Tuning a minibinder against a bacterial four-helix bundle protein

A helical surface that mixes aromatic rings and leucines with charged and polar groups poses a double problem. A binder must cover the greasy side chains closely while leaving the polar ones either a partner or access to water. Here such a site, on a bacterial four-helix bundle protein, faced a 66-residue minibinder. All structures and binding effects below were computed, not measured, and however credible they remain predictions.

Target sequence: MAYKDFSEMPVWQKAFALLLKIYEVTKTYPTEEKYGLVSDMRRAANSVTNNISEGFGRYERLDKTRFYKIYRGSCYELINQSMASQALGFITDKDKDELTNGYRGVIADLDPMIKSIETSPKK

Starting binder: DDAIDRIFAVVATLIRQAFPDKDPDFVDEMVEYAREEVEDDSDPSSPGDIVQKIAEAAIEFLERRR

Backbone model:
Amino acid sequence: MAYKDFSEMPVWQKAFALLLKIYEVTKTYPTEEKYGLVSDMRRAANSVTNNISEGFGRYERLDKTRFYKIYRGSCYELINQSMASQALGFITDKDKDELTNGYRGVIADLDPMIKSIETSPKK
Amino acid sequence: DDAIDRIFAVVATLIRQAFPDKDPDFVDEMVEYAREEVEDDSDPSSPGDIVQKIAEAAIEFLERRR
Repeated sequence: MAYKDFSEMPVWQKAFALLLKIYEVTKTYPTEEKYGLVSDMRRAANSVTNNISEGFGRYERLDKTRFYKIYRGSCYELINQSMASQALGFITDKDKDELTNGYRGVIADLDPMIKSIETSPKK
Repeated sequence: DDAIDRIFAVVATLIRQAFPDKDPDFVDEMVEYAREEVEDDSDPSSPGDIVQKIAEAAIEFLERRR
């Protein structure tokens, strides 16, 4: 399935929805977290969407996988930060589950894409 | 800008889905605010920068109007 734009990619749409959720939940974090968890979580969430769109825009297939792999780490960072946020009482168990399951879903969508590109490089 | 139009064709739906409890007219205003913020940007941006601006504008709109 070829997409005309990164915004048609289901994985990108999933990551964008999660990005909005991250901004929404971090809005109510304590002020002392403004340059801590709030800043870190928003930066990591933007890294996920940015690297999906940047990978989509690359001409060479192996260049695409470089970007796809970078935000895989950002997804795990967000999973960790969501768990920490819940443990600190900043978000509910429901919000923590939504965020962690969401970013695990992004990883699950990306890993087959990376594997497909790496096992069948374009000639 | 054709690229901005294509992005917003999808993003408007995603924003509505993110705020299902808000009045549809309120969400429409949020989407238009985000579009205006992106279109007023004088610095050419990568697709990733555009997406970040959309998210920031949508939440800024929500914060200002509760």

The binder met the target mainly through its helices 1 and 3. Each trial introduced mutations into the current lead, the best binder so far, and was judged against it. Residues belong to the binder unless marked as the target's.

1. In p.Ala18Tyr/p.Asp40Ala, the old Ala18 on helix 1 rested against target Leu20, while Asp40 on helix 2 had no lasting target contact. The modelled interface improved, and the variant became the current lead. Tyr18 lay against target Leu20 and Lys21 and hydrogen-bonded to target Glu24. A ring tipped with a hydroxyl probably suited this mixed patch, although the two mutations were not separated.

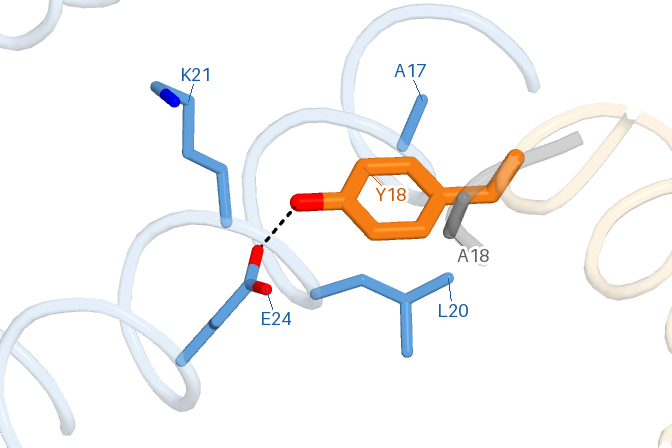
Close-up of p.Ala18Tyr, with the old side chain gray, the new one orange, and target Ala17, Leu20, Lys21 and Glu24 blue. Dashes in these pictures mark polar contacts in a single prediction; only those that persist from model to model count as bonds in the text.

2. The pair p.Arg6Tyr/p.Val11Trp altered helix 1, where Arg6 formed a salt bridge with target Asp5 and Val11 touched target Phe16. It was predicted to be severely damaging and was dropped. The binder could no longer be placed reliably, perhaps because the charge pair was lost or tryptophan overfilled the space.

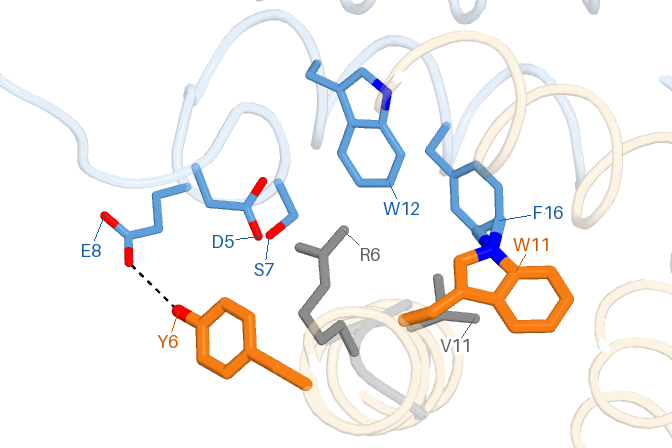
Mutations p.Arg6Tyr/p.Val11Trp beside target Asp5, Ser7, Glu8, Trp12 and Phe16.

3. Also on helix 1, p.Val10Gly/p.Gln17Glu replaced a valine lying against target Ser7 and a glutamine with no regular partner. The pair was predicted to be advantageous and was carried forward. Gly10 only grazed target Ser7 and Glu17 remained unengaged, so the contacts did not explain the gain.

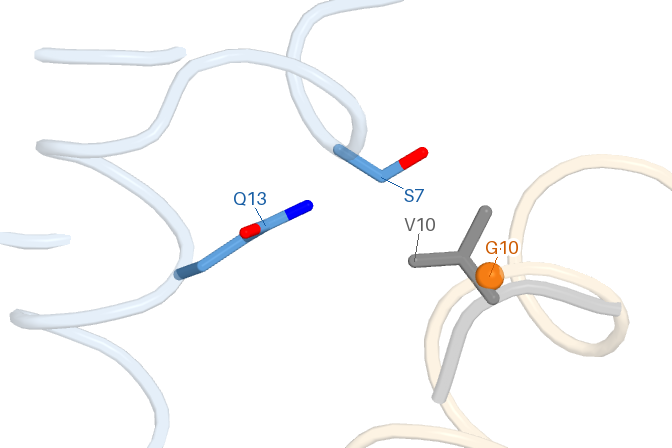
Mutation p.Val10Gly with target Ser7 and Gln13.

4. On helix 3, p.Val51Glu/p.Ile59His changed a valine nestled among target Phe6, Trp12 and Phe16 and an isoleucine touching target Tyr23, Glu24 and Lys27. The modelled interface deteriorated sharply, and the current lead stood. No dependable binding arrangement emerged. Burying a carboxylate among aromatic rings was a likely cost, though histidine may have contributed.

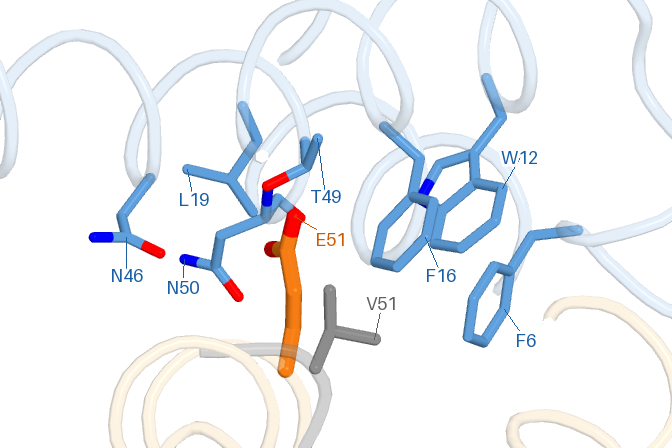
Mutation p.Val51Glu, overlaid on the earlier pose, with target Phe6, Trp12, Phe16, Leu19, Asn46, Thr49 and Asn50.

5. Before p.Ser45Asp/p.Gln52Glu, loop residue Ser45 had no persistent target contact, and Gln52 on helix 3 leaned on target Asn46. Predicted to be beneficial, both mutations joined the current lead. Glu52 kept the same neighbour and Asp45 gained none. The added negative charge may have mattered, but the contacts offered no explanation.

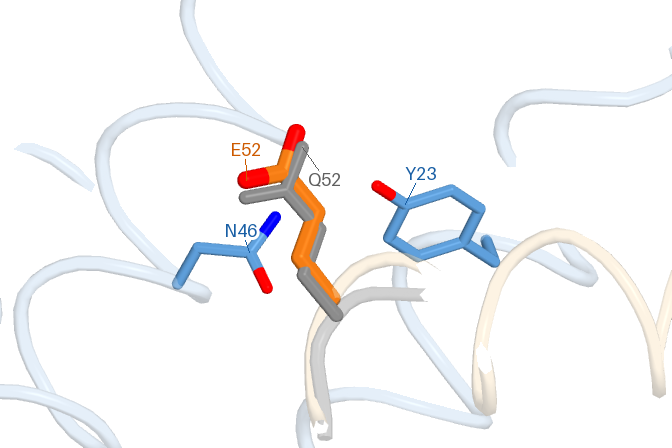
Mutation p.Gln52Glu near target Tyr23 and Asn46.

6. Late in helix 3, p.Ile59Leu/p.Leu62Gln replaced an isoleucine set against target Tyr23 and Glu24 and a leucine that brushed target Glu24 and Lys27. The pair was predicted to be strongly deleterious and was discarded. Leu59 retained its partners, while Gln62 made no lasting contact. Altered branching or lost hydrophobic cover may have hurt, but such modest changes hardly accounted for so large a decline.

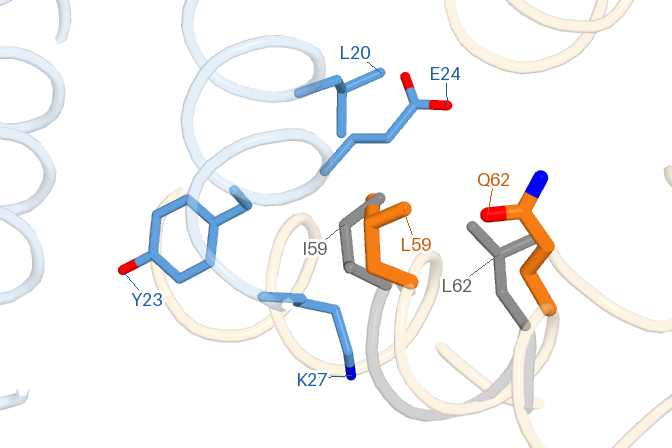
Mutations p.Ile59Leu/p.Leu62Gln facing target Leu20, Tyr23, Glu24 and Lys27.

7. With p.Gly10Ser/p.Glu52Gln, the glycine skimming target Ser7 gained a side chain, and the glutamate beside target Asn46 reverted to glutamine. The change was predicted to be neutral and was not adopted. Ser10 hydrogen-bonded to target Ser7, including its backbone, Gln52 still met target Asn46, and Ile54 picked up target Phe16. The new hydrogen bonds may merely have replaced those to water, or the mutations may have offset each other.

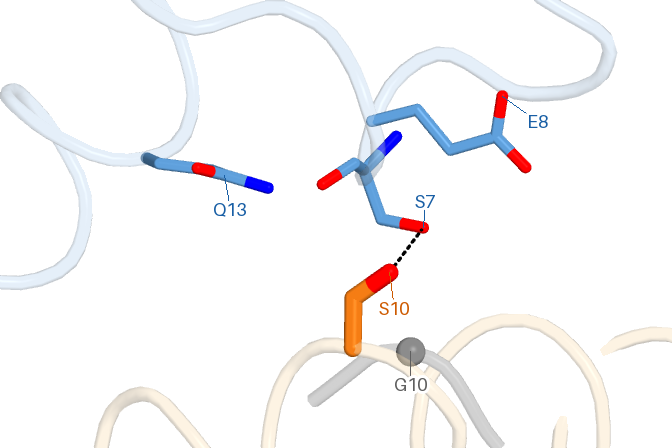
Mutation p.Gly10Ser with target Ser7, Glu8 and Gln13.

8. The mutations p.Gly48Asn/p.Ala55Trp enlarged two helix 3 residues: Gly48, just within reach of target Asn50, and Ala55, seated against target Leu19 and Tyr23. The modelled interface deteriorated greatly, so neither was kept. The binder found no convincing placement, suggesting that the helix lay too close to the target for extra bulk at one or both positions.

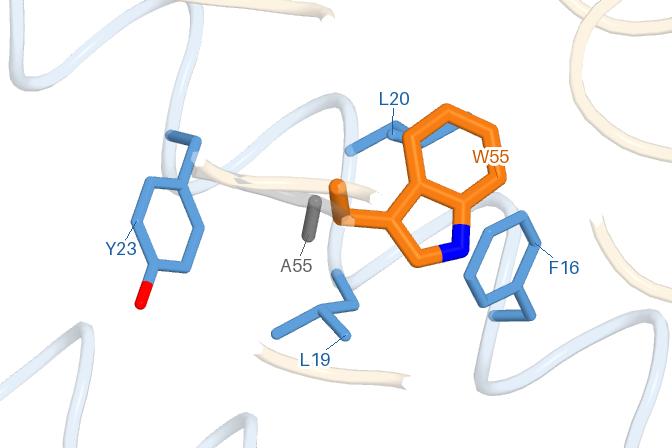
Mutation p.Ala55Trp, overlaid on the earlier pose, with target Phe16, Leu19, Leu20 and Tyr23.

9. Next came p.Val11Phe/p.Tyr18Glu. Val11 touched target Trp12 and Phe16, while Tyr18 lay across target Leu20, Lys21 and Glu24, hydrogen-bonding to that lysine's backbone and to the glutamate. The variant was predicted to be highly damaging and was set aside. Its position on the target was uncertain. Phenylalanine may have crowded the aromatic patch, and Glu18 could have repelled target Glu24.

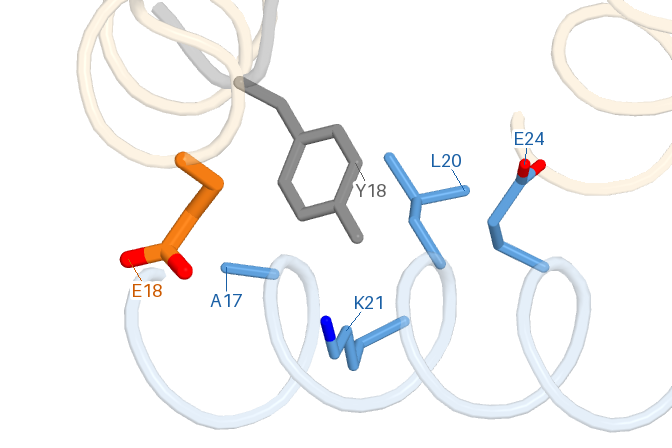
Mutation p.Tyr18Glu beside target Ala17, Leu20, Lys21 and Glu24.

10. In p.Val11Leu/p.Leu14Val, two helix 1 side chains traded places. Val11 had contacted target Trp12 and Phe16, and Leu14 target Gln13 and Phe16. The exchange was predicted to be very deleterious and was rejected. The binder shifted, leaving Leu11 on target Gln13 and Phe16 and Val14 on target Gln13 alone. Ile15 reached target Ala17 and Leu20, and Tyr18 exchanged target Leu20 for target Leu18. Arg6 lost its salt bridge, and Ile7 left target Phe6. Shape apparently mattered even with composition unchanged.

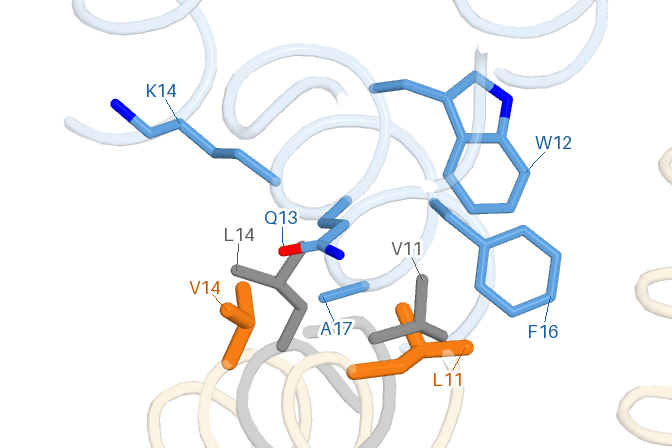
Mutations p.Val11Leu/p.Leu14Val, with the old binder overlaid on the new pose, near target Trp12, Gln13, Lys14, Phe16 and Ala17.

11. The pair p.Asp21Lys/p.Glu60Asp changed a loop residue and a helix 3 residue, neither regularly touching the target. It was predicted to be tolerated without clear gain, and the current lead stayed. The replacements were equally unengaged, which probably explained the lack of effect.

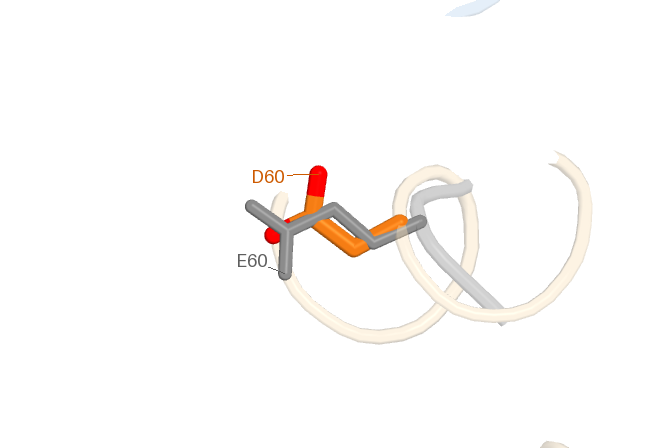
Mutation p.Glu60Asp, with no target residue near enough to draw.

12. Before p.Leu14Arg/p.Glu56Met, Leu14 covered target Gln13 and Phe16, and Glu56 on helix 3 rested on target Tyr23. The modelled interface deteriorated steeply, and the pair was dropped. Both new residues kept those neighbours, but Arg6 lost its salt bridge to target Asp5 and Ala55 parted from target Tyr23. A charge beside the aromatic patch may have unsettled the wider fit, though methionine could share responsibility.

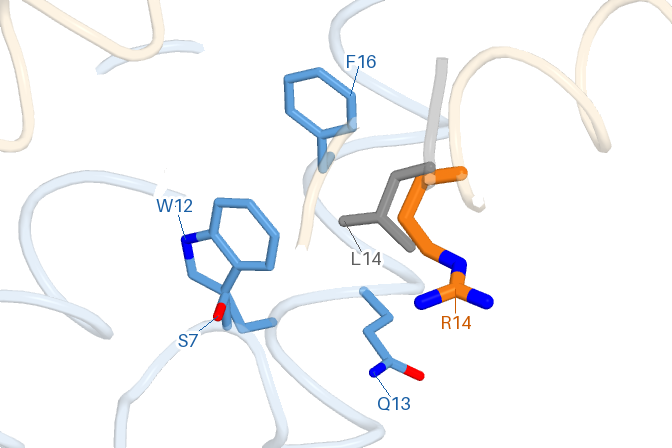
Mutation p.Leu14Arg with target Ser7, Trp12, Gln13 and Phe16.

13. Two helix 3 glutamates, touching target Asn46 and Tyr23 respectively, were replaced in p.Glu52Ile/p.Glu56Asp. This was predicted to be severely deleterious and went no further. No trustworthy complex was obtained. Isoleucine may have suited the polar asparagine poorly, or aspartate may have been too short to lie along the tyrosine.

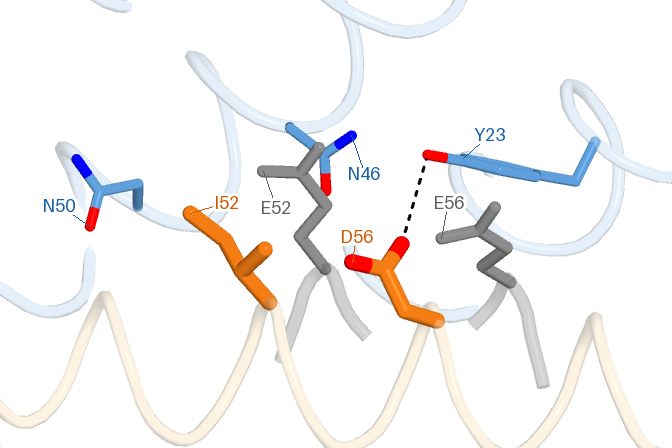
Mutations p.Glu52Ile/p.Glu56Asp near target Tyr23, Asn46 and Asn50.

14. In p.Arg6Ala/p.Gly10Asn, the outgoing arginine paired with target Asp5 and the glycine lightly touched target Ser7. The combination was predicted to be damaging and was not retained. Ala6 had no stable partner, while Asn10 rested on target Ser7 and hydrogen-bonded to it. That bond probably could not repay the lost salt bridge.

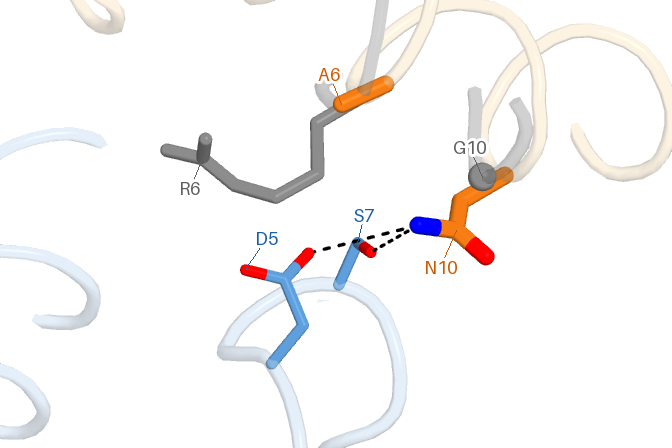
Mutations p.Arg6Ala/p.Gly10Asn opposite target Asp5 and Ser7.

15. The mutations p.Ile7Phe/p.Leu62Pro replaced a helix 1 isoleucine against target Phe6 and the helix 3 leucine at the fringe of target Glu24 and Lys27. Predicted to be profoundly damaging, they were discarded. The binding geometry was unresolved. Proline, lacking a backbone amide hydrogen, could have disrupted helix 3, and phenylalanine may have been too bulky.

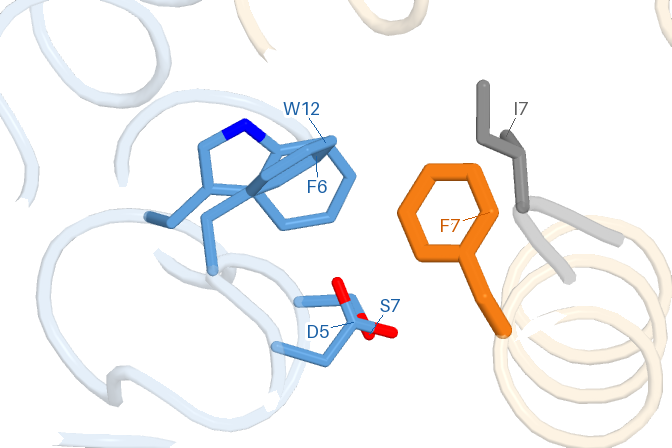
Mutation p.Ile7Phe with target Asp5, Phe6, Ser7 and Trp12.

16. In p.Pro20Lys/p.Glu63Ser, loop residue Pro20 had no consistent target contact, while Glu63 near the end of helix 3 lay against target Lys27. The modelled interface improved, and both mutations were kept. Ser63 hydrogen-bonded to target Lys27, and Lys20 stayed unengaged. A compact polar partner may have suited the target lysine, although an effect through the loop remained possible.

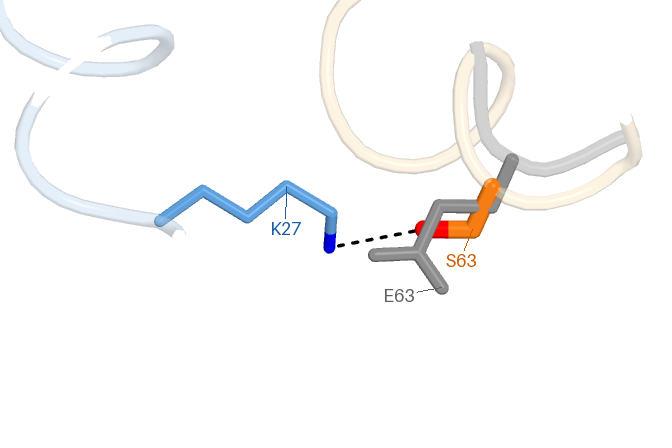
Mutation p.Glu63Ser beside target Lys27.

The best design overall combined the mutations of trials 1, 3, 5 and 16. Its interface was confidently modelled and predicted to be far better than the starting one.

Final binder: DDAIDRIFAGVATLIREYFKDKDPDFVDEMVEYAREEVEADSDPDSPGDIVEKIAEAAIEFLSRRR

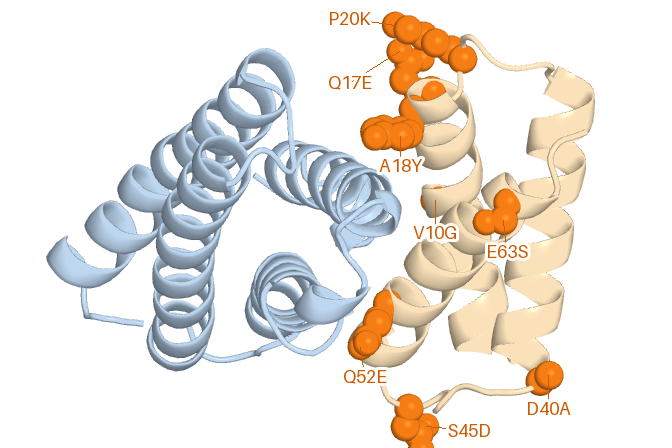
The final complex, with the target pale blue, the binder pale orange and side chains that differ from the start as orange spheres.

For this target, the predictions favored a closely fitted aliphatic core. Ile7, Val11, Leu14, Ile15, Pro47 and Val51 covered target Phe6, Trp12 and Phe16, while small Ala55 and branched Ile59 met the region around target Tyr23. At the rim, they favored arginine at position 6 for target Asp5, tyrosine at 18 spanning target Leu20 to Glu24, glutamate or glutamine at 52 beside target Asn46, glutamate at 56 along target Tyr23, and serine at 63 for target Lys27. Position 10 accommodated glycine or serine.

Because mutations came in pairs, these individual preferences remained inferences. The predictions disfavored variants that put aromatic bulk or charge into the core, rearranged its branched side chains, removed the Arg6 salt bridge or placed proline late in helix 3.